# Edits to a minibinder against a DUF4365 domain-containing protein

An arginine on a target loop is the landmark of this site, lying beside an aromatic stretch and a strand whose backbone is open to pairing. The target is a DUF4365 domain-containing protein from Microbacteriaceae, and the binder is a 63-residue minibinder. All structures and changes in binding described here are predicted, not measured.

Target sequence: MTSSTRLPAAPQLDLSSEKGRYGVTYLDALVTASGYDMSETRPGADLLASDMTVTFPEGAVRIQVKTTSRYALAATNERLTYTAKQHWVDGWSVAMCPVYFVVVVVPDVSDWVEHAIDGTRMVDTAAFWSRVDPTSFSPQNMAVAALRSQRVDAAALLQWQQDLIDGYSA

Starting binder: SIILPIEEAIDFLSRFHEYVEMYLELGDGRVIIWFDEEVIAERLRRGDDDDENFRAFLRYVRR

This is the structural model for those sequences.
Amino acid sequence: MTSSTRLPAAPQLDLSSEKGRYGVTYLDALVTASGYDMSETRPGADLLASDMTVTFPEGAVRIQVKTTSRYALAATNERLTYTAKQHWVDGWSVAMCPVYFVVVVVPDVSDWVEHAIDGTRMVDTAAFWSRVDPTSFSPQNMAVAALRSQRVDAAALLQWQQDLIDGYSA
Amino acid sequence: SIILPIEEAIDFLSRFHEYVEMYLELGDGRVIIWFDEEVIAERLRRGDDDDENFRAFLRYVRR
């Protein structure tokens, strides 16, 4: 035990780390509720642009996760667009499984969790996705977007599983 | 963040996407663009005088 301080009482995550961990936790709850597993990429191994792996009986898919409070769930924007990093695209280009870009939308940190008498809720949180096409990126276009029309829910997980299965027979 | 008409946003993104984290269309022909503060901070620390693209970005956003 190296000295000393501090782990249970000490570290205060910065707000972006907290938000990122919360978004992953939300997704983990959805995946778990559907009967599948999710795991995190080890620090330092993320050079291939994979935050998370979702595991089905047939194998695994990869997801890149972003969490934001900048997008209102009531908004009508179709695309939640990020600039992909080159090392994400490089990692996606060598992946042998489906890869998805996922954006988790959360409210301000003080509003994430509500403890009501009838249960605890992750408030005003939803995730959206798109399948990554690594061939679509160029020096002039590094945009990757999740689509408001594609909600991460049980149907989405079935679609990801089917994409994996389809890739075996292609 | 900055808000640009969509035509200017397209040009801005083609030149400066490296410094952009995310962007959204506002539904009225404008785009809001948020910067990648980590990348910008790192480039400021390096102080590379030969980074013409980054200097052009800084001139643009400081208007």

Initially, the binder's second strand pairs with target Thr81 and Thr83, while binder Glu21 and Asp36 form salt bridges with target Arg70 and Lys85, respectively. Each variant is compared with the parent sequence, the best design up to that point.

## Glu21Met and Leu24Ala

The first variant combines Glu21Met and Leu24Ala, and the predicted verdict is strongly destabilizing for binding. On the binder's second strand, Met21 keeps the backbone pairing and lies against target Arg70 and Tyr82, but cannot form a salt bridge. Ala24 still touches target Tyr71 with a smaller side chain. Lost charge and lost bulk may both contribute.

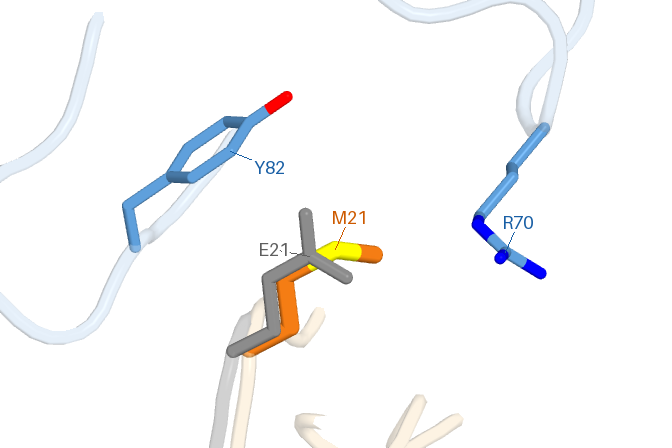
Glu21Met is shown near target Arg70 and Tyr82, with the old side chain gray, the new one orange and target residues blue. Dashes in these pictures mark polar contacts in a single prediction; the description keeps to bonds found in a majority of the models.

## Leu24Tyr and Asp36Tyr

All told, the Leu24Tyr and Asp36Tyr variant is predicted to bind more strongly. Leu24 contacts only target Tyr71, whereas Tyr24 also reaches Asn77 and Leu80 and hydrogen-bonds to the Arg70 backbone. A large ring with a polar tip plausibly suits this mixed surface. In a binder loop, Tyr36 trades the salt bridge with target Lys85 for packing against it and a hydrogen bond to the Thr83 backbone. Both edits enter the parent sequence.

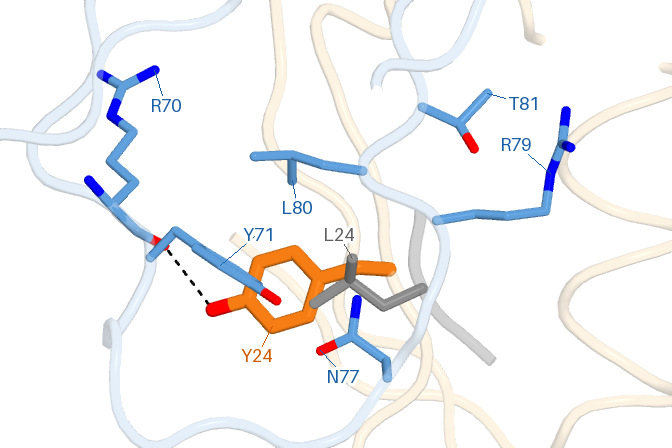
Leu24Tyr is shown with target Arg70, Tyr71, Asn77 and Leu80.

## Glu21Lys and Tyr23Phe

With Glu21Lys and Tyr23Phe, predicted binding worsens. In the parent sequence, Glu21 bridges to target Lys66 and Arg70 and rests on Tyr82, although it also lies near the like-charged Asp46. Lys21 retains only the backbone pairing. Phe23 preserves the contacts with target Thr81, so charge reversal beside basic residues is the likelier cause.

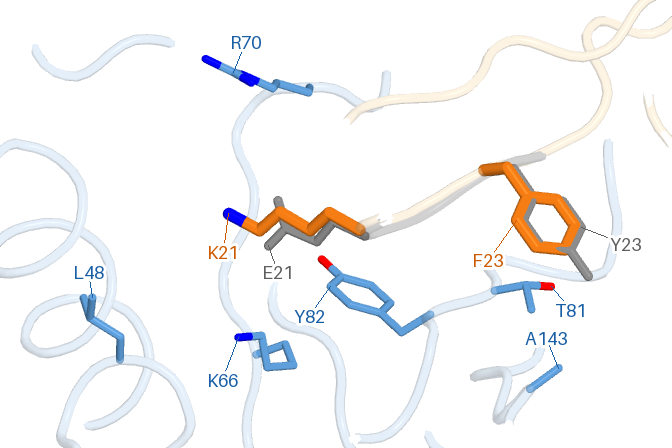
Glu21Lys and Tyr23Phe are shown with target Lys66, Arg70, Thr81 and Tyr82.

## Val20Tyr and Tyr23Thr

This variant pairs Val20Tyr with Tyr23Thr and is computed to be strongly destabilizing for binding. Tyr20, in the loop before the binder's second strand, keeps the backbone hydrogen bond to target Thr83. Thr23 still pairs with target Thr81 but no longer packs against it. The binder also shifts, and its Tyr36 hydrogen-bonds to target Lys85 instead of Thr83. Either edit could drive the movement.

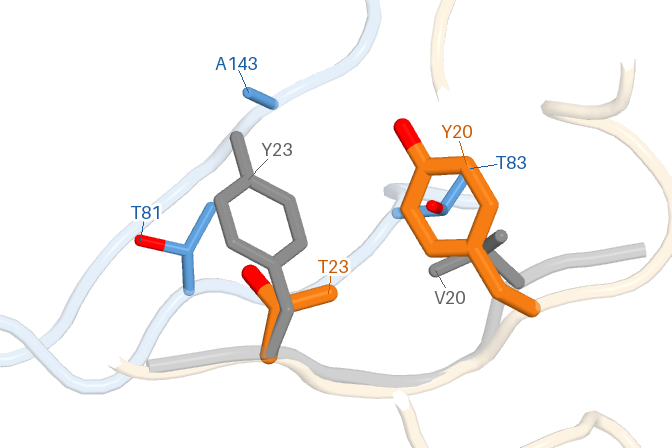
Val20Tyr and Tyr23Thr are shown with target Thr81 and Thr83.

## Tyr23Asn and Tyr24Ala

The Tyr23Asn and Tyr24Ala variant is expected to bind far more weakly. Asn23 maintains pairing and packing with target Thr81. Ala24 retains only target Tyr71, giving up Asn77, Leu80 and the hydrogen bond to Arg70, and binder Glu21 loses its bridge to target Lys66. Removal of the ring at position 24 probably matters most.

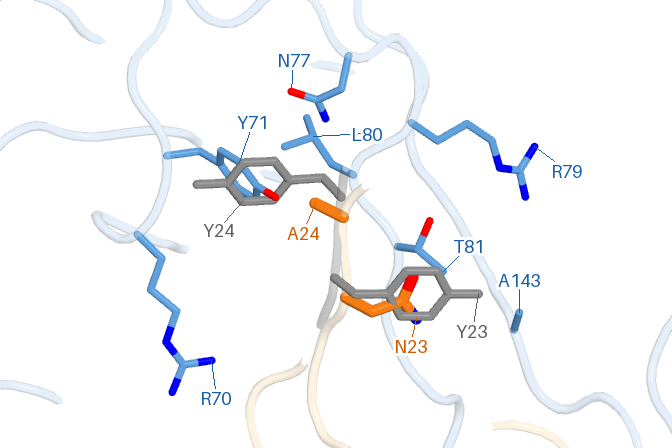
Tyr23Asn and Tyr24Ala are shown with target Arg70, Tyr71, Asn77, Leu80 and Thr81.

## Glu21Asp and Tyr23Phe

For Glu21Asp with Tyr23Phe, the modelled consequence is poorer binding. Asp21 still bridges to target Arg70, but loses Lys66, Tyr82 and the backbone pairing with Thr83. Binder Tyr36 also loses its bond to Thr83, while Phe23 again holds its contacts. The shorter acid suggests that position 21 needs reach as well as charge.

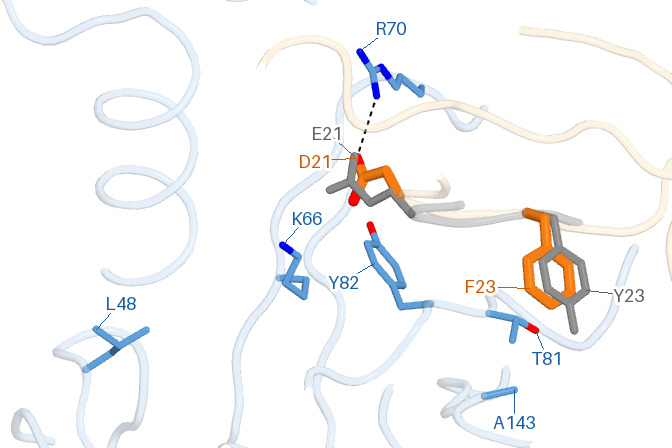
Glu21Asp and Tyr23Phe are shown with target Lys66, Arg70, Thr81 and Tyr82.

## Tyr36Asp and Arg63Met

The edits here are Tyr36Asp and Arg63Met, and the prediction is stabilizing for binding. Restoring Asp36 exchanges the tyrosine's packing and hydrogen bond for the original salt bridge with target Lys85. Position 63, at the binder's C terminus, has no lasting target contact before or after. The salt bridge is the more evident explanation, though the edits are not separated, and it points to Tyr24 as the source of the earlier gain. Both edits pass into the parent sequence.

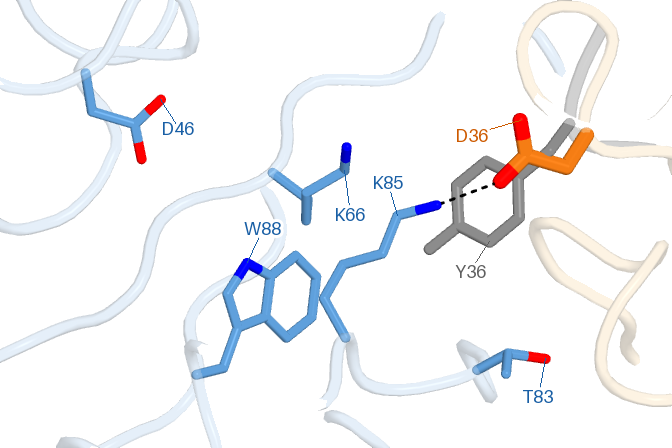
Tyr36Asp is shown with target Thr83 and Lys85.

## Val20Asp and Met22Leu

Overall, the Val20Asp and Met22Leu variant is predicted to bind far more weakly. In the parent sequence, the Val20 backbone bonds to target Thr83, and Met22 lies against target Tyr82. The variant has no reliable docked position, so its contacts cannot be read. A new charge or a branched side chain could disturb the paired strand, but the cause is unresolved.

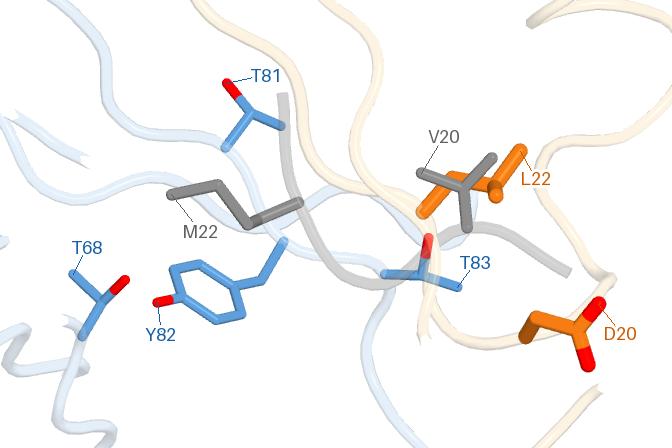
Val20Asp and Met22Leu, laid onto the parent sequence's pose, are shown with target Tyr82 and Thr83.

## Glu21Ala and Glu25Asp

Under Glu21Ala and Glu25Asp, computed binding declines. Ala21 keeps the backbone pairing but loses the salt bridge to target Arg70 and the packing on Tyr82. Position 25, further along the strand, only grazes target Asn77 with either acid. The truncation at position 21 is therefore the probable cause.

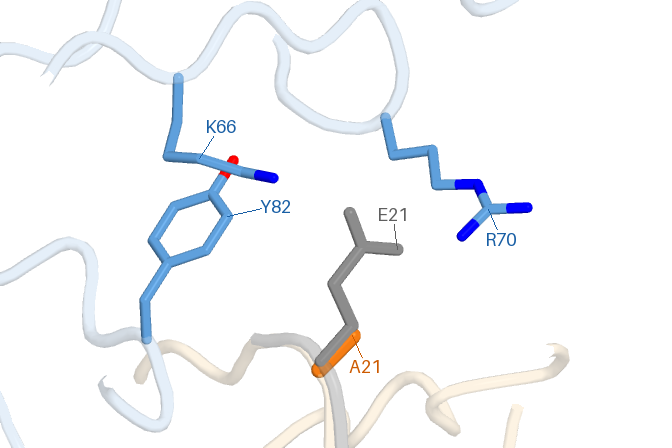
Glu21Ala is shown with target Lys66, Arg70 and Tyr82.

## Tyr24Leu and Asp36Glu

This variant carries Tyr24Leu and Asp36Glu, with a strongly destabilizing predicted effect on binding. Glu36 preserves the salt bridge to target Lys85. Leu24 touches target Tyr71 but loses Asn77 and the hydrogen bond to Arg70, which suggests that hydrophobic bulk alone does not replace tyrosine.

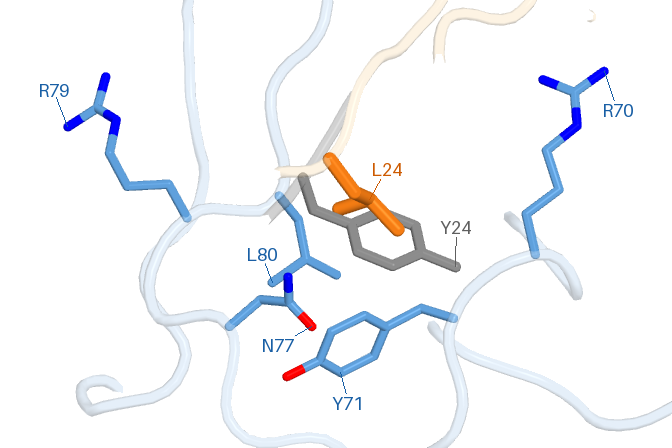
Tyr24Leu is shown with target Arg70, Tyr71 and Asn77.

## Met22Phe and Tyr24Gln

Taken together, Met22Phe and Tyr24Gln are expected to weaken binding greatly. They replace the side chains that rest on target Tyr82 and Tyr71, respectively. No dependable arrangement of the complex emerges, so contacts cannot explain the result.

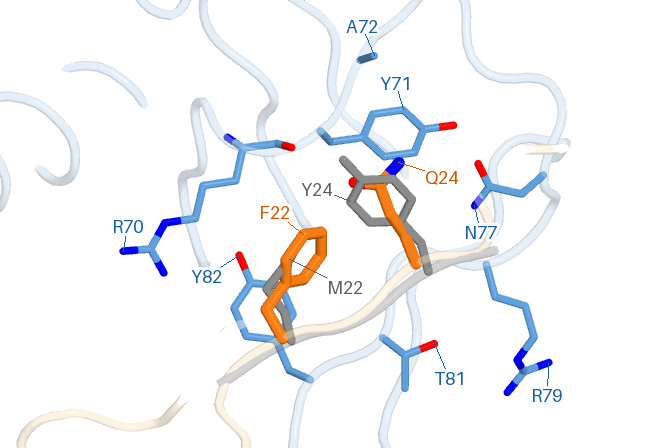
Met22Phe and Tyr24Gln are shown with target Arg70, Tyr71, Asn77 and Tyr82.

## Met22Phe and Tyr23His

With Met22Phe and Tyr23His, predicted binding holds about level. Phe22 keeps the packing on target Tyr82 and adds Arg70, while His23 pairs and packs with target Thr81 as tyrosine does. Phenylalanine thus appears tolerated, implicating Tyr24Gln in the preceding variant. The parent sequence is unchanged.

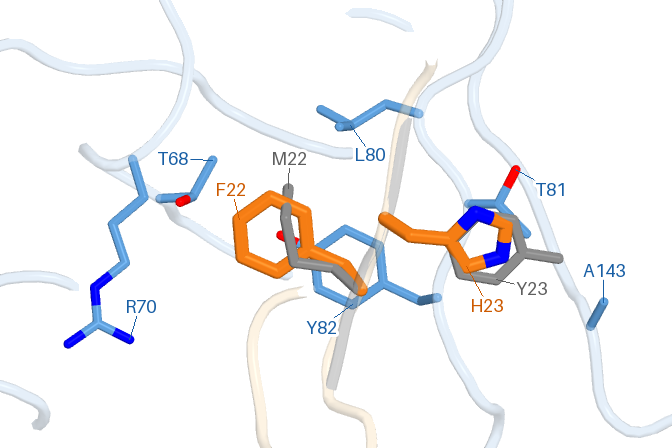
Met22Phe and Tyr23His are shown with target Arg70, Thr81 and Tyr82.

## Val20Phe and Glu21Gln

The change is Val20Phe with Glu21Gln, and the modelled verdict is strongly destabilizing for binding. Phe20 retains the backbone bond to target Thr83. Gln21 keeps its pairing and packing but offers target Arg70 a hydrogen bond in place of a salt bridge. Binder Glu37 now bridges to that arginine, evidently without making up the difference. Both the lost charge and the added bulk may count.

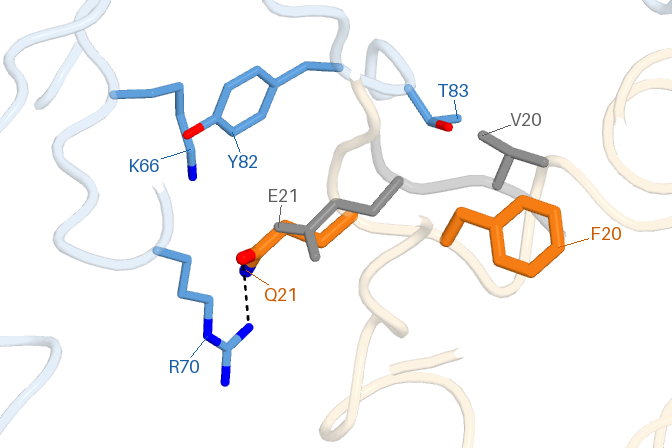
Val20Phe and Glu21Gln are shown with target Arg70, Tyr82 and Thr83.

## Glu21Gln and Tyr24Gln

The Glu21Gln and Tyr24Gln variant is computed to bind far more weakly. Gln21 hydrogen-bonds to target Arg70 but loses the salt bridge and the contact with Tyr82. Gln24 keeps the bond to the Arg70 backbone and touches Tyr71, yet misses Asn77. Hydrogen bonding alone seems unable to replace the charge and the ring together.

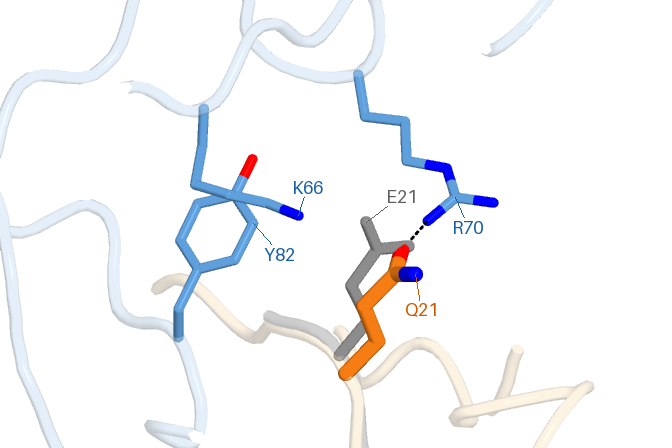
Glu21Gln is shown with target Lys66, Arg70 and Tyr82.

## Tyr24Asp and Glu25Arg

For Tyr24Asp with Glu25Arg, predicted binding worsens sharply. Asp24 touches target Tyr71 and hydrogen-bonds to Asn77, but loses the bond to the Arg70 backbone. Arg25 makes no persistent contact, and binder His17 loses its backbone bond to target Thr83. A short acid probably covers this surface poorly compared with a ring.

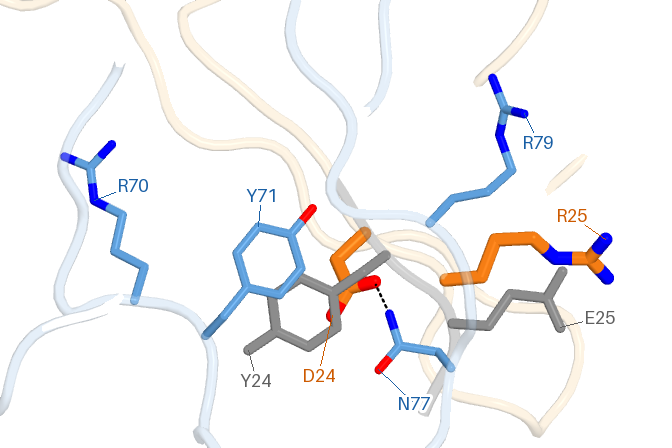
Tyr24Asp and Glu25Arg are shown with target Arg70, Tyr71 and Asn77.

## His17Asp and Tyr24Ala

This variant joins His17Asp with Tyr24Ala and is predicted to be strongly destabilizing for binding. In the binder's first helix, Asp17 keeps the backbone bond to target Thr83 but loses histidine's packing on Met142 and hydrogen bond to the Pro139 backbone. Ala24 again contacts only target Tyr71. Both ends of the interface lose contacts, so neither edit can be singled out.

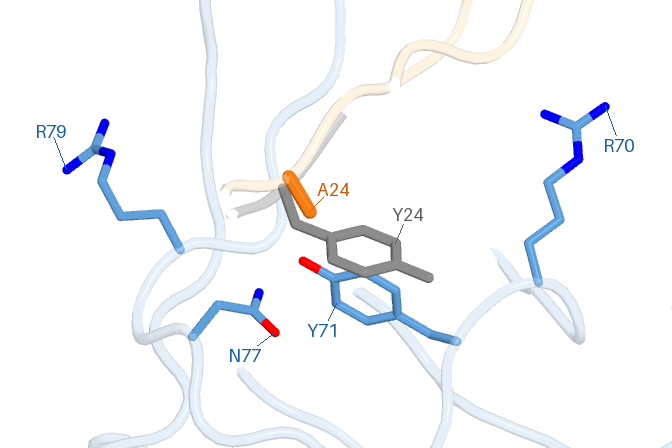
Tyr24Ala is shown with target Arg70, Tyr71 and Asn77.

## The resulting design and the target's preferences

The best design differs from the start by Leu24Tyr and Arg63Met. It has a confidently modelled interface and is predicted to bind far better than the starting binder.

Final binder: SIILPIEEAIDFLSRFHEYVEMYYELGDGRVIIWFDEEVIAERLRRGDDDDENFRAFLRYVRM

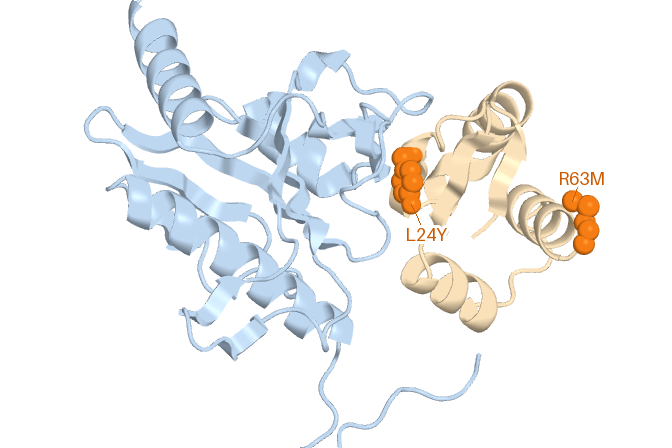
The final complex is shown with the target pale blue, the binder pale orange and the side chains that differ from the start as orange spheres.

The predictions favor a binder strand paired with target Thr81 and Thr83, carrying glutamate at position 21 and tyrosine at position 24. Glu21 has the charge for target Arg70 and the length to lie against Tyr82. Tyr24 combines packing on target Tyr71 and Asn77 with a hydrogen bond to the Arg70 backbone. Around these, the favored design places Asp36 opposite target Lys85, His17 against target Pro139 and Met142, and Trp34 on target Arg70. Binder positions 22 and 23 allow some latitude, with phenylalanine and histidine accepted together.

The predictions disfavor neutral, basic or shortened side chains at position 21, smaller nonaromatic ones at position 24, and aromatic or acidic replacements for Val20. Because the edits all come in pairs, these preferences are inferences, best supported at positions 21 and 24.